# Designing a minibinder for an FHA domain

A phenylalanine sits in a loop of the target, an FHA domain-containing protein from Pseudoalteromonas, with glutamines and arginines nearby. The binder has 94 residues and meets this site with two helices. All structures and binding outcomes here are computed; none is measured.

Target: MAHLLLAQTNDHILLKPLHRFGRAQDEVDTQVFGIEISRHHAVIVWTGEQWMLKDISKNGVFVNQVKISPEVDTVLSLGDVITFSDLHPHSFVVSSLAPPKQSG

Starting binder: SRLLMAYIDQILNLIKFKEGKVFKAVNKAYDKLVDKDLYNDKKVMKKFLALLKKLIDEIKAKVKKGELKNISEKDVKTYEKLFKKAEKEFKKMQ

A model of the two together, with the target as the first chain:
Amino acid sequence: MAHLLLAQTNDHILLKPLHRFGRAQDEVDTQVFGIEISRHHAVIVWTGEQWMLKDISKNGVFVNQVKISPEVDTVLSLGDVITFSDLHPHSFVVSSLAPPKQSG
Amino acid sequence: SRLLMAYIDQILNLIKFKEGKVFKAVNKAYDKLVDKDLYNDKKVMKKFLALLKKLIDEIKAKVKKGELKNISEKDVKTYEKLFKKAEKEFKKMQ
């Protein structure tokens, strides 16, 4: 199973094959609080071959403190540090990129 | 203020108990606070902080009773420390 490590609490977040991030509790899989966080901010998706990060926010998604392009999905690598604004203290570290479990 | 919201955001992003009537009320109030730019309104912020305090107190009680497996007494102390910092910033608004 792929998962992110929440750096401040050492909690693991198990990634669904389509995993949504944002402020809107009932409309995302992982809620993130912040005045700069969009209600629907980012998606991490399993393409069948690799894990990709998509920025759908107003204020940006950052990998290793570099703003990613909303026009192009970003391939995730182990150890990537994802933040959902340039000054947001809440970091998600890519700690596993195992494919989603599929039976058979 | 921005610092007040930074403390609130830290608490909410650290809290591992995201269920129940009080949390749902906190979440709804936070969403309105941000969406309608109400975080500079003293009356709205006072009500929000009271609700957030109620959530922290609920978590504290559940931890003491052993009802939460993912939250320690150290975690509760962290929430309370940040909440005190938020209260200090709130008082500066007055």

Binder helix 1 lies along target F33, G34 and I35, while helix 2 also reaches target R23, Q25 and R39. Residues belong to the binder unless marked "target". Each candidate is compared with the parent, the best design so far.

## Candidate 1

Problem: Would R2->D + N13->H + N27->Y make predicted binding worse or better?

Solution: Far worse. In the parent, R2 touches target I35, N13 hydrogen-bonds to target F33's backbone, and N27 to target Q25 and Q31. The candidate cannot be placed reliably, so contacts cannot assign blame.

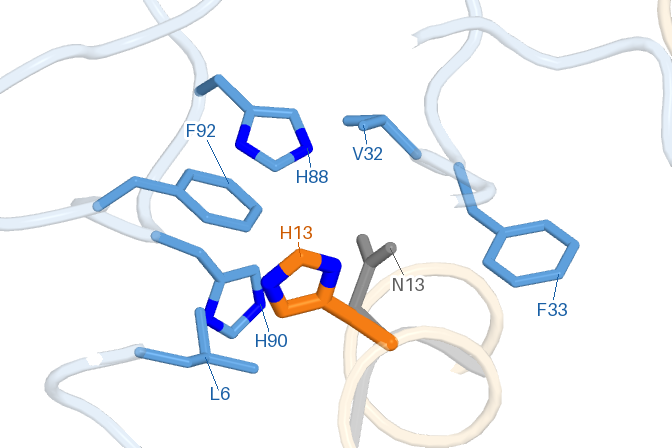
N13->H near target F33 and H90, with the old side chain gray, the new orange and target residues blue. Each close-up shows one of several predicted models, with close polar atoms joined by dashes; the description keeps to bonds found in a majority of the models.

## Candidate 2

Problem: Characterise the modelled effect of D9->S + K18->R on binding.

Solution: Favourable; both edits carry forward. Position 9 in helix 1 shifts from target G34 to F33. In the following loop, arginine hydrogen-bonds to target Q31's backbone, where lysine only grazed the surface. Either edit could be responsible.

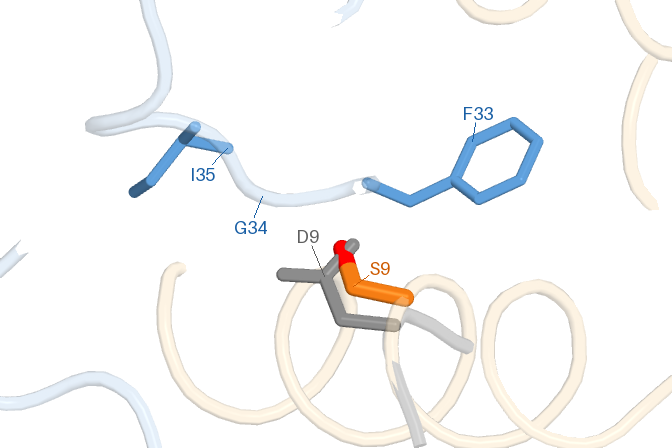
D9->S beside target F33, G34 and I35.

## Candidate 3

Problem: What is the predicted effect of S9->G + L12->I on binding?

Solution: Strongly negative. I12 still meets target F33, but G9 hardly does, and R2 and Y30 lose packing contacts. Glycine's flexibility and isoleucine's branching may unsettle helix 1.

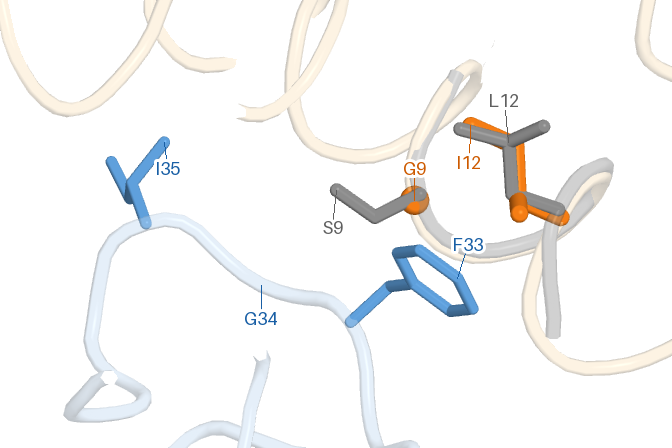
S9->G + L12->I beside target F33, G34 and I35.

## Candidate 4

Problem: What affinity change is expected for F23->W + D31->N?

Solution: An increase, making this the parent. On helix 2, the larger W23 rests against target F33 and hydrogen-bonds to target Q25, a bond phenylalanine's ring cannot offer. Position 31 trades salt bridges with target R23 and R39 for a hydrogen bond to the former.

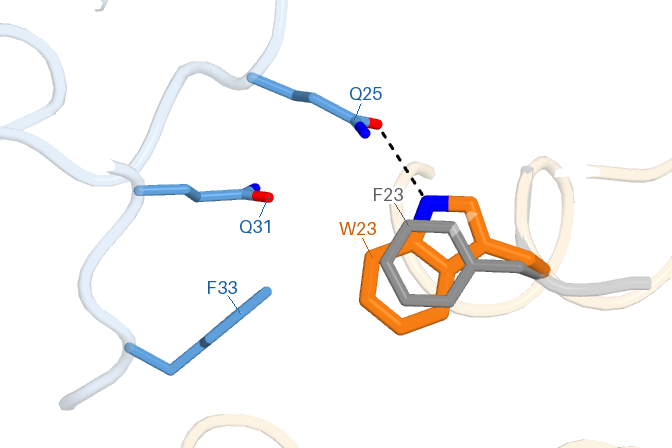
F23->W with target Q25, Q31 and F33.

## Candidate 5

Problem: What net effect on binding is computed for Q10->T + K36->E?

Solution: Essentially none, so the parent stays. Neither helical position holds a lasting target contact, before or after.

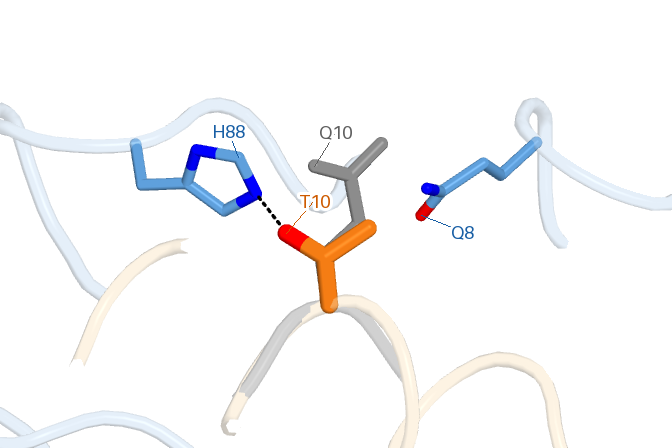
Q10->T with target Q8 and H88.

## Candidate 6

Problem: N27->E + N31->A + V34->F would impair predicted recognition. True or false?

Solution: True, severely. Position 27 loses its hydrogen bond to target Q31, alanine cannot bond to target R23, and D35 loses both salt bridges. F34 retains valine's partners, target R23 and I35, so the thinner polar network is a plausible cause.

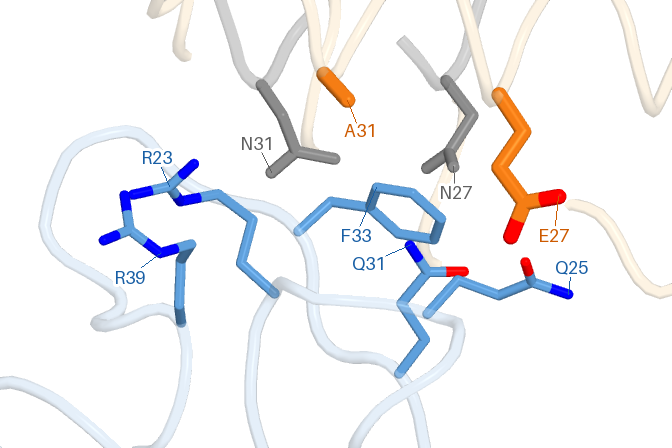
N27->E + N31->A facing target R23, Q25 and Q31.

## Candidate 7

Problem: Would N13->I + Y30->F make modelled binding worse or better?

Solution: Much worse. Packing survives, but the hydrogen bonds from N13 and Y30 to the backbone of target F33 and G34 vanish. Hydrophobic contact apparently cannot replace the amide and hydroxyl.

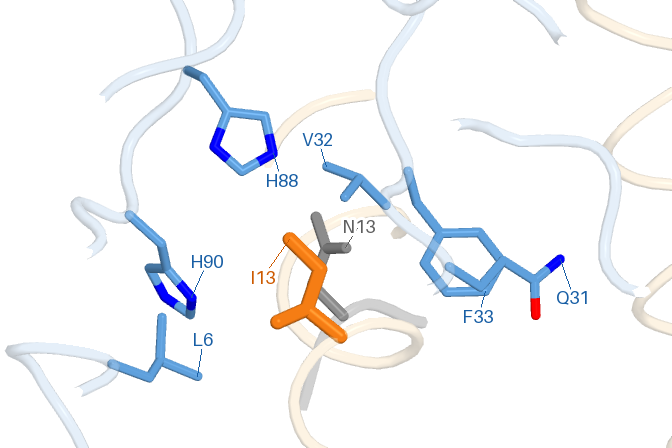
N13->I near target F33 and H90.

## Candidate 8

Problem: Characterise the predicted effect of R18->E + N31->R.

Solution: Unfavourable: binding suffers. E18 sits clear of the target. R31 leaves target R23 for a salt bridge with target E27, while D35 loses target R39. An added positive charge may fit poorly beside those arginines.

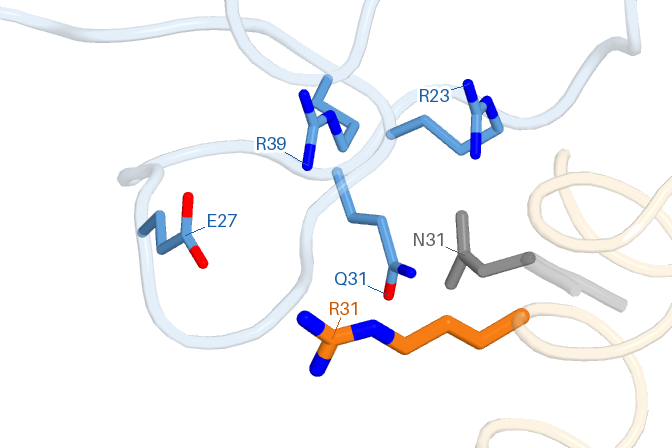
N31->R among target R23, E27 and R39.

## Candidate 9

Problem: What is the computed effect of N13->L + R18->H on binding?

Solution: Negative. Leucine adds packing against target V32 and H88 but forfeits the bond to target F33's backbone, and H18 makes no stable contact. That bond may be worth more than extra packing.

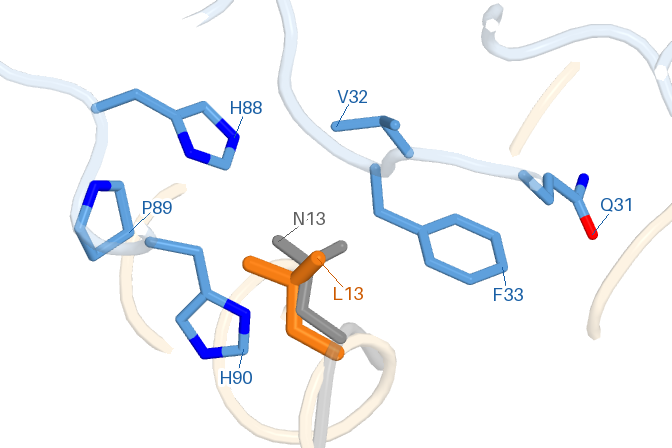
N13->L among target V32, F33, H88 and H90.

## Candidate 10

Problem: What affinity change is expected for K16->R + W23->F?

Solution: None to speak of; the parent stays. R16 preserves the loop's salt bridge with target D11. F23 still touches target F33 without bonding to target Q25, suggesting that bond is dispensable.

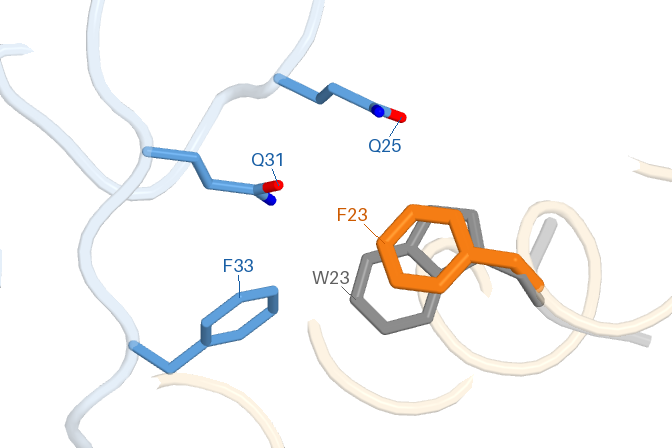
W23->F with target Q25, Q31 and F33.

## Candidate 11

Problem: What is the predicted net effect of R18->Y + D35->Q?

Solution: A net loss in binding. Y18 finds no lasting partner, and neutral Q35 gives up the salt bridges to target R23 and R39. The missing charge probably matters.

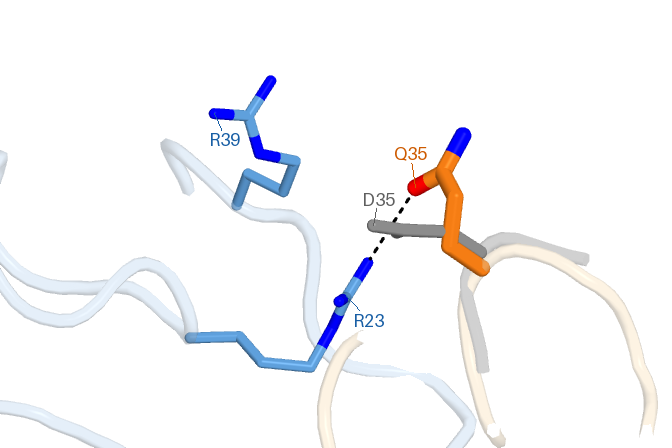
D35->Q facing target R23 and R39.

## Candidate 12

Problem: M5->W + S9->L + L12->I would impair modelled recognition. True or false?

Solution: True, greatly. The parent's M5 lies against target I35, and S9 and L12 against target F33. Bulkier residues may crowd this face of helix 1, but no dependable complex emerges to check.

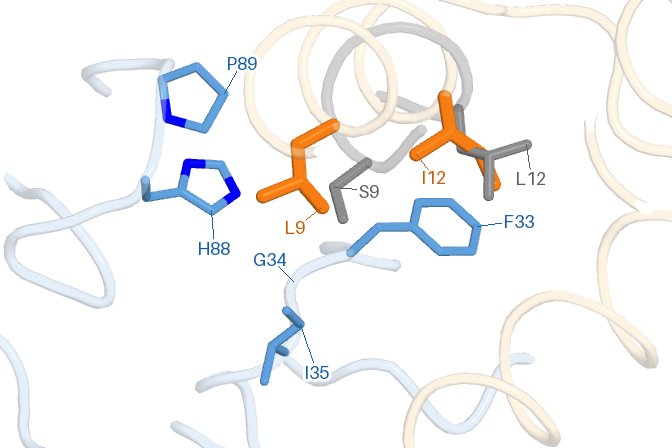
S9->L + L12->I with target F33, G34 and I35.

## Candidate 13

Problem: Would A6->S + S9->N + R18->K make predicted binding worse or better?

Solution: Worse. Position 6 loses a faint contact with target H88, N9 only skims target F33, and R2 leaves target I35. Position 18 remains marginal, so looser helix 1 packing is a possible cause.

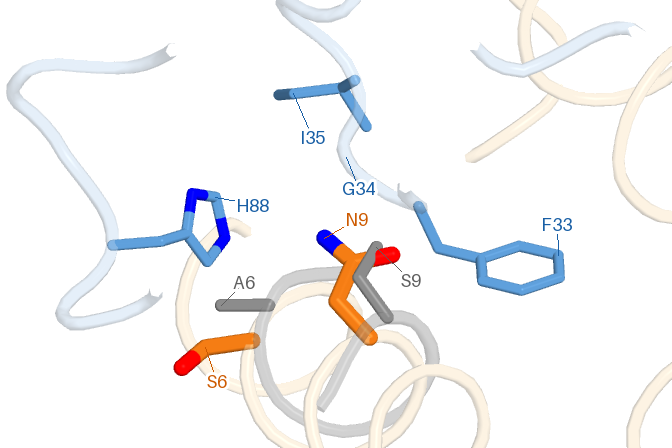
A6->S + S9->N near target F33, I35 and H88.

## Candidate 14

Problem: Characterise the computed effect of S9->D + R18->K + L33->I on binding.

Solution: Unfavourable. D9 touches target F33 and G34, while positions 18 and 33 stay peripheral, so contacts do not explain the drop. It is consistent, though, with undoing both edits of candidate 2.

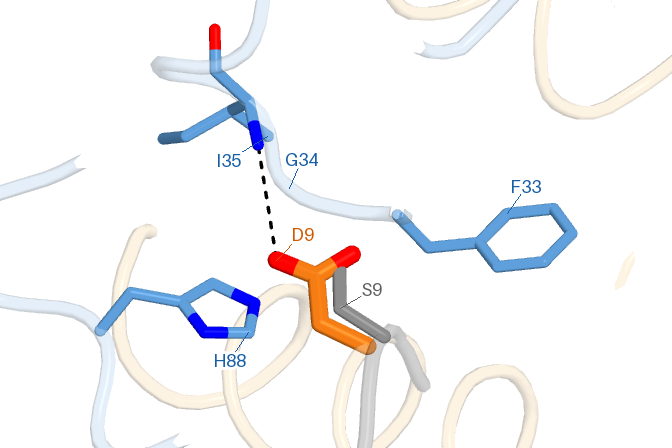
S9->D beside target F33 and G34.

## Candidate 15

Problem: What is the predicted effect of L4->M + N31->Q on binding?

Solution: Neutral; the parent stays. Position 4 lies off the interface. The longer amide at 31 keeps its bond to target R23 and adds packing and a backbone bond there, without evident benefit.

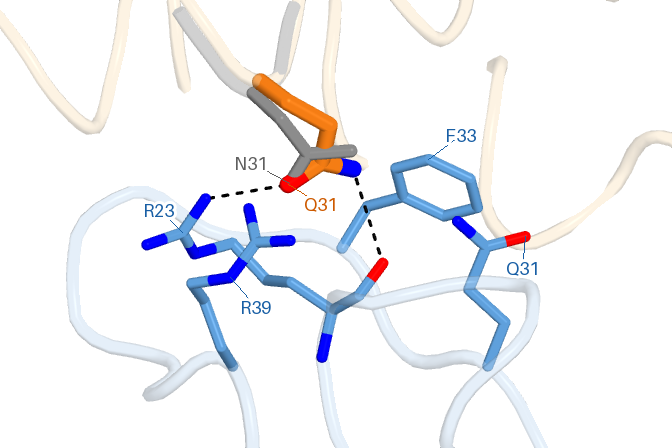
N31->Q near target R23 and R39.

## Candidate 16

Problem: What affinity change is expected for R2->Q + Y30->V?

Solution: A decrease. Q2 still touches target I35 but loses a salt bridge with target E36. V30 still touches target F33 but cannot bond to target G34's backbone. Either polar loss could matter.

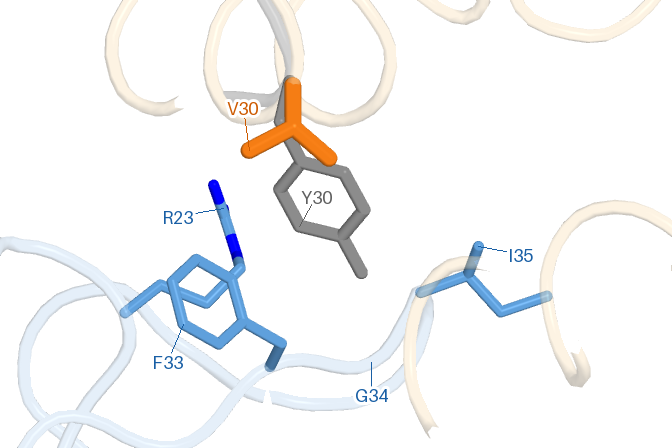
Y30->V beside target F33 and G34.

## Candidate 17

Problem: What is the modelled net effect of K16->Q + R18->E + K24->R?

Solution: A net gain in binding; all three carry forward. Q16 surrenders the salt bridge to target D11, and E18 sits clear. On helix 2, R24 pairs with target D26 where lysine had no partner, and Y30 and N31 engage target R23 more fully. These gains may outweigh the loop's losses and those of two hydrogen bonds to target Q25.

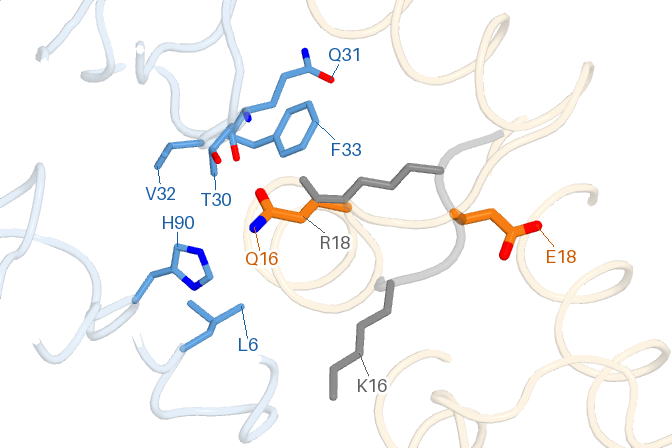
K16->Q + R18->E near target Q31, V32 and H90, with the old binder laid onto the new pose.

## Candidate 18

Problem: L4->M + Q10->T + E18->R would impair predicted recognition. True or false?

Solution: True, by a wide margin. M4 stays off the target, while T10 gains a hydrogen bond to target H88 and R18 one to target Q31's backbone. However, R24 loses target D26 and N27 leaves target F33, so the new bonds may come at helix 2's expense.

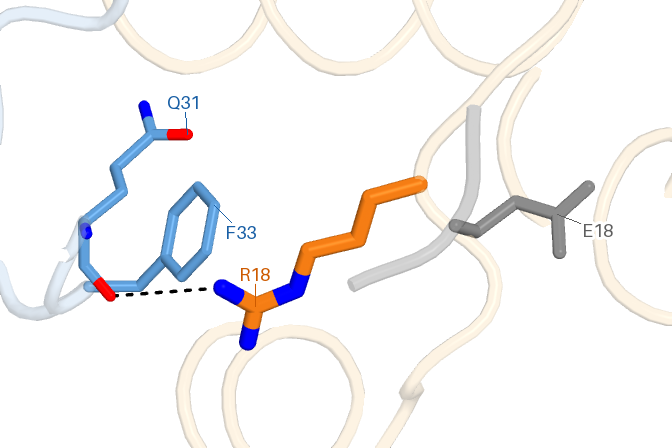
E18->R with target Q31 and F33.

## Candidate 19

Problem: Would N13->E + N31->I make computed binding worse or better?

Solution: Far worse. E13 keeps its packing but loses the bond to target F33's backbone, plausibly because a carboxylate has no hydrogen to donate. Nonpolar I31 drops the bonds to target R23, and R24's salt bridge also disappears.

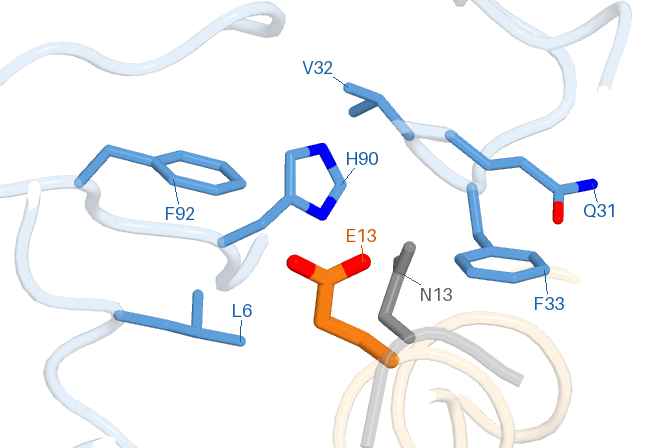
N13->E near target F33 and H90.

## What this target wants

Candidate 17 is the best overall, with a confidently modelled interface and far better predicted binding than the start. It carries D9->S + K16->Q + K18->E + F23->W + K24->R + D31->N.

Final binder: SRLLMAYISQILNLIQFEEGKVWRAVNKAYNKLVDKDLYNDKKVMKKFLALLKKLIDEIKAKVKKGELKNISEKDVKTYEKLFKKAEKEFKKMQ

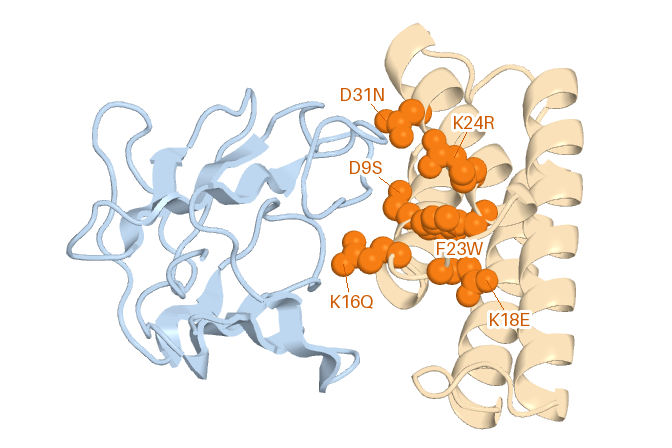
The final complex, with the target pale blue, the binder pale orange and side chains that differ from the start as orange spheres.

Every candidate combines edits, so preferences at single positions are inferences. The predictions favour surrounding target F33 with a small serine at 9, leucine at 12 and an aromatic ring at 23, while R2, M5, V34 and Y39 cover target I35. They also favour hydrogen bonds to that loop's backbone, from the N13 amide and the Y30 hydroxyl.

Along helix 2, they favour matched polar partners: arginine at 24 for target D26, asparagine at 27 for target Q31, an amide at 31 for target R23, and aspartate at 35 for target R23 and R39. The choice at 18 appears to depend on its companions.

The predictions disfavour replacing N13 or Y30, removing the charge at 35, putting glycine or larger residues at 9, and putting nonpolar or positive side chains at 31.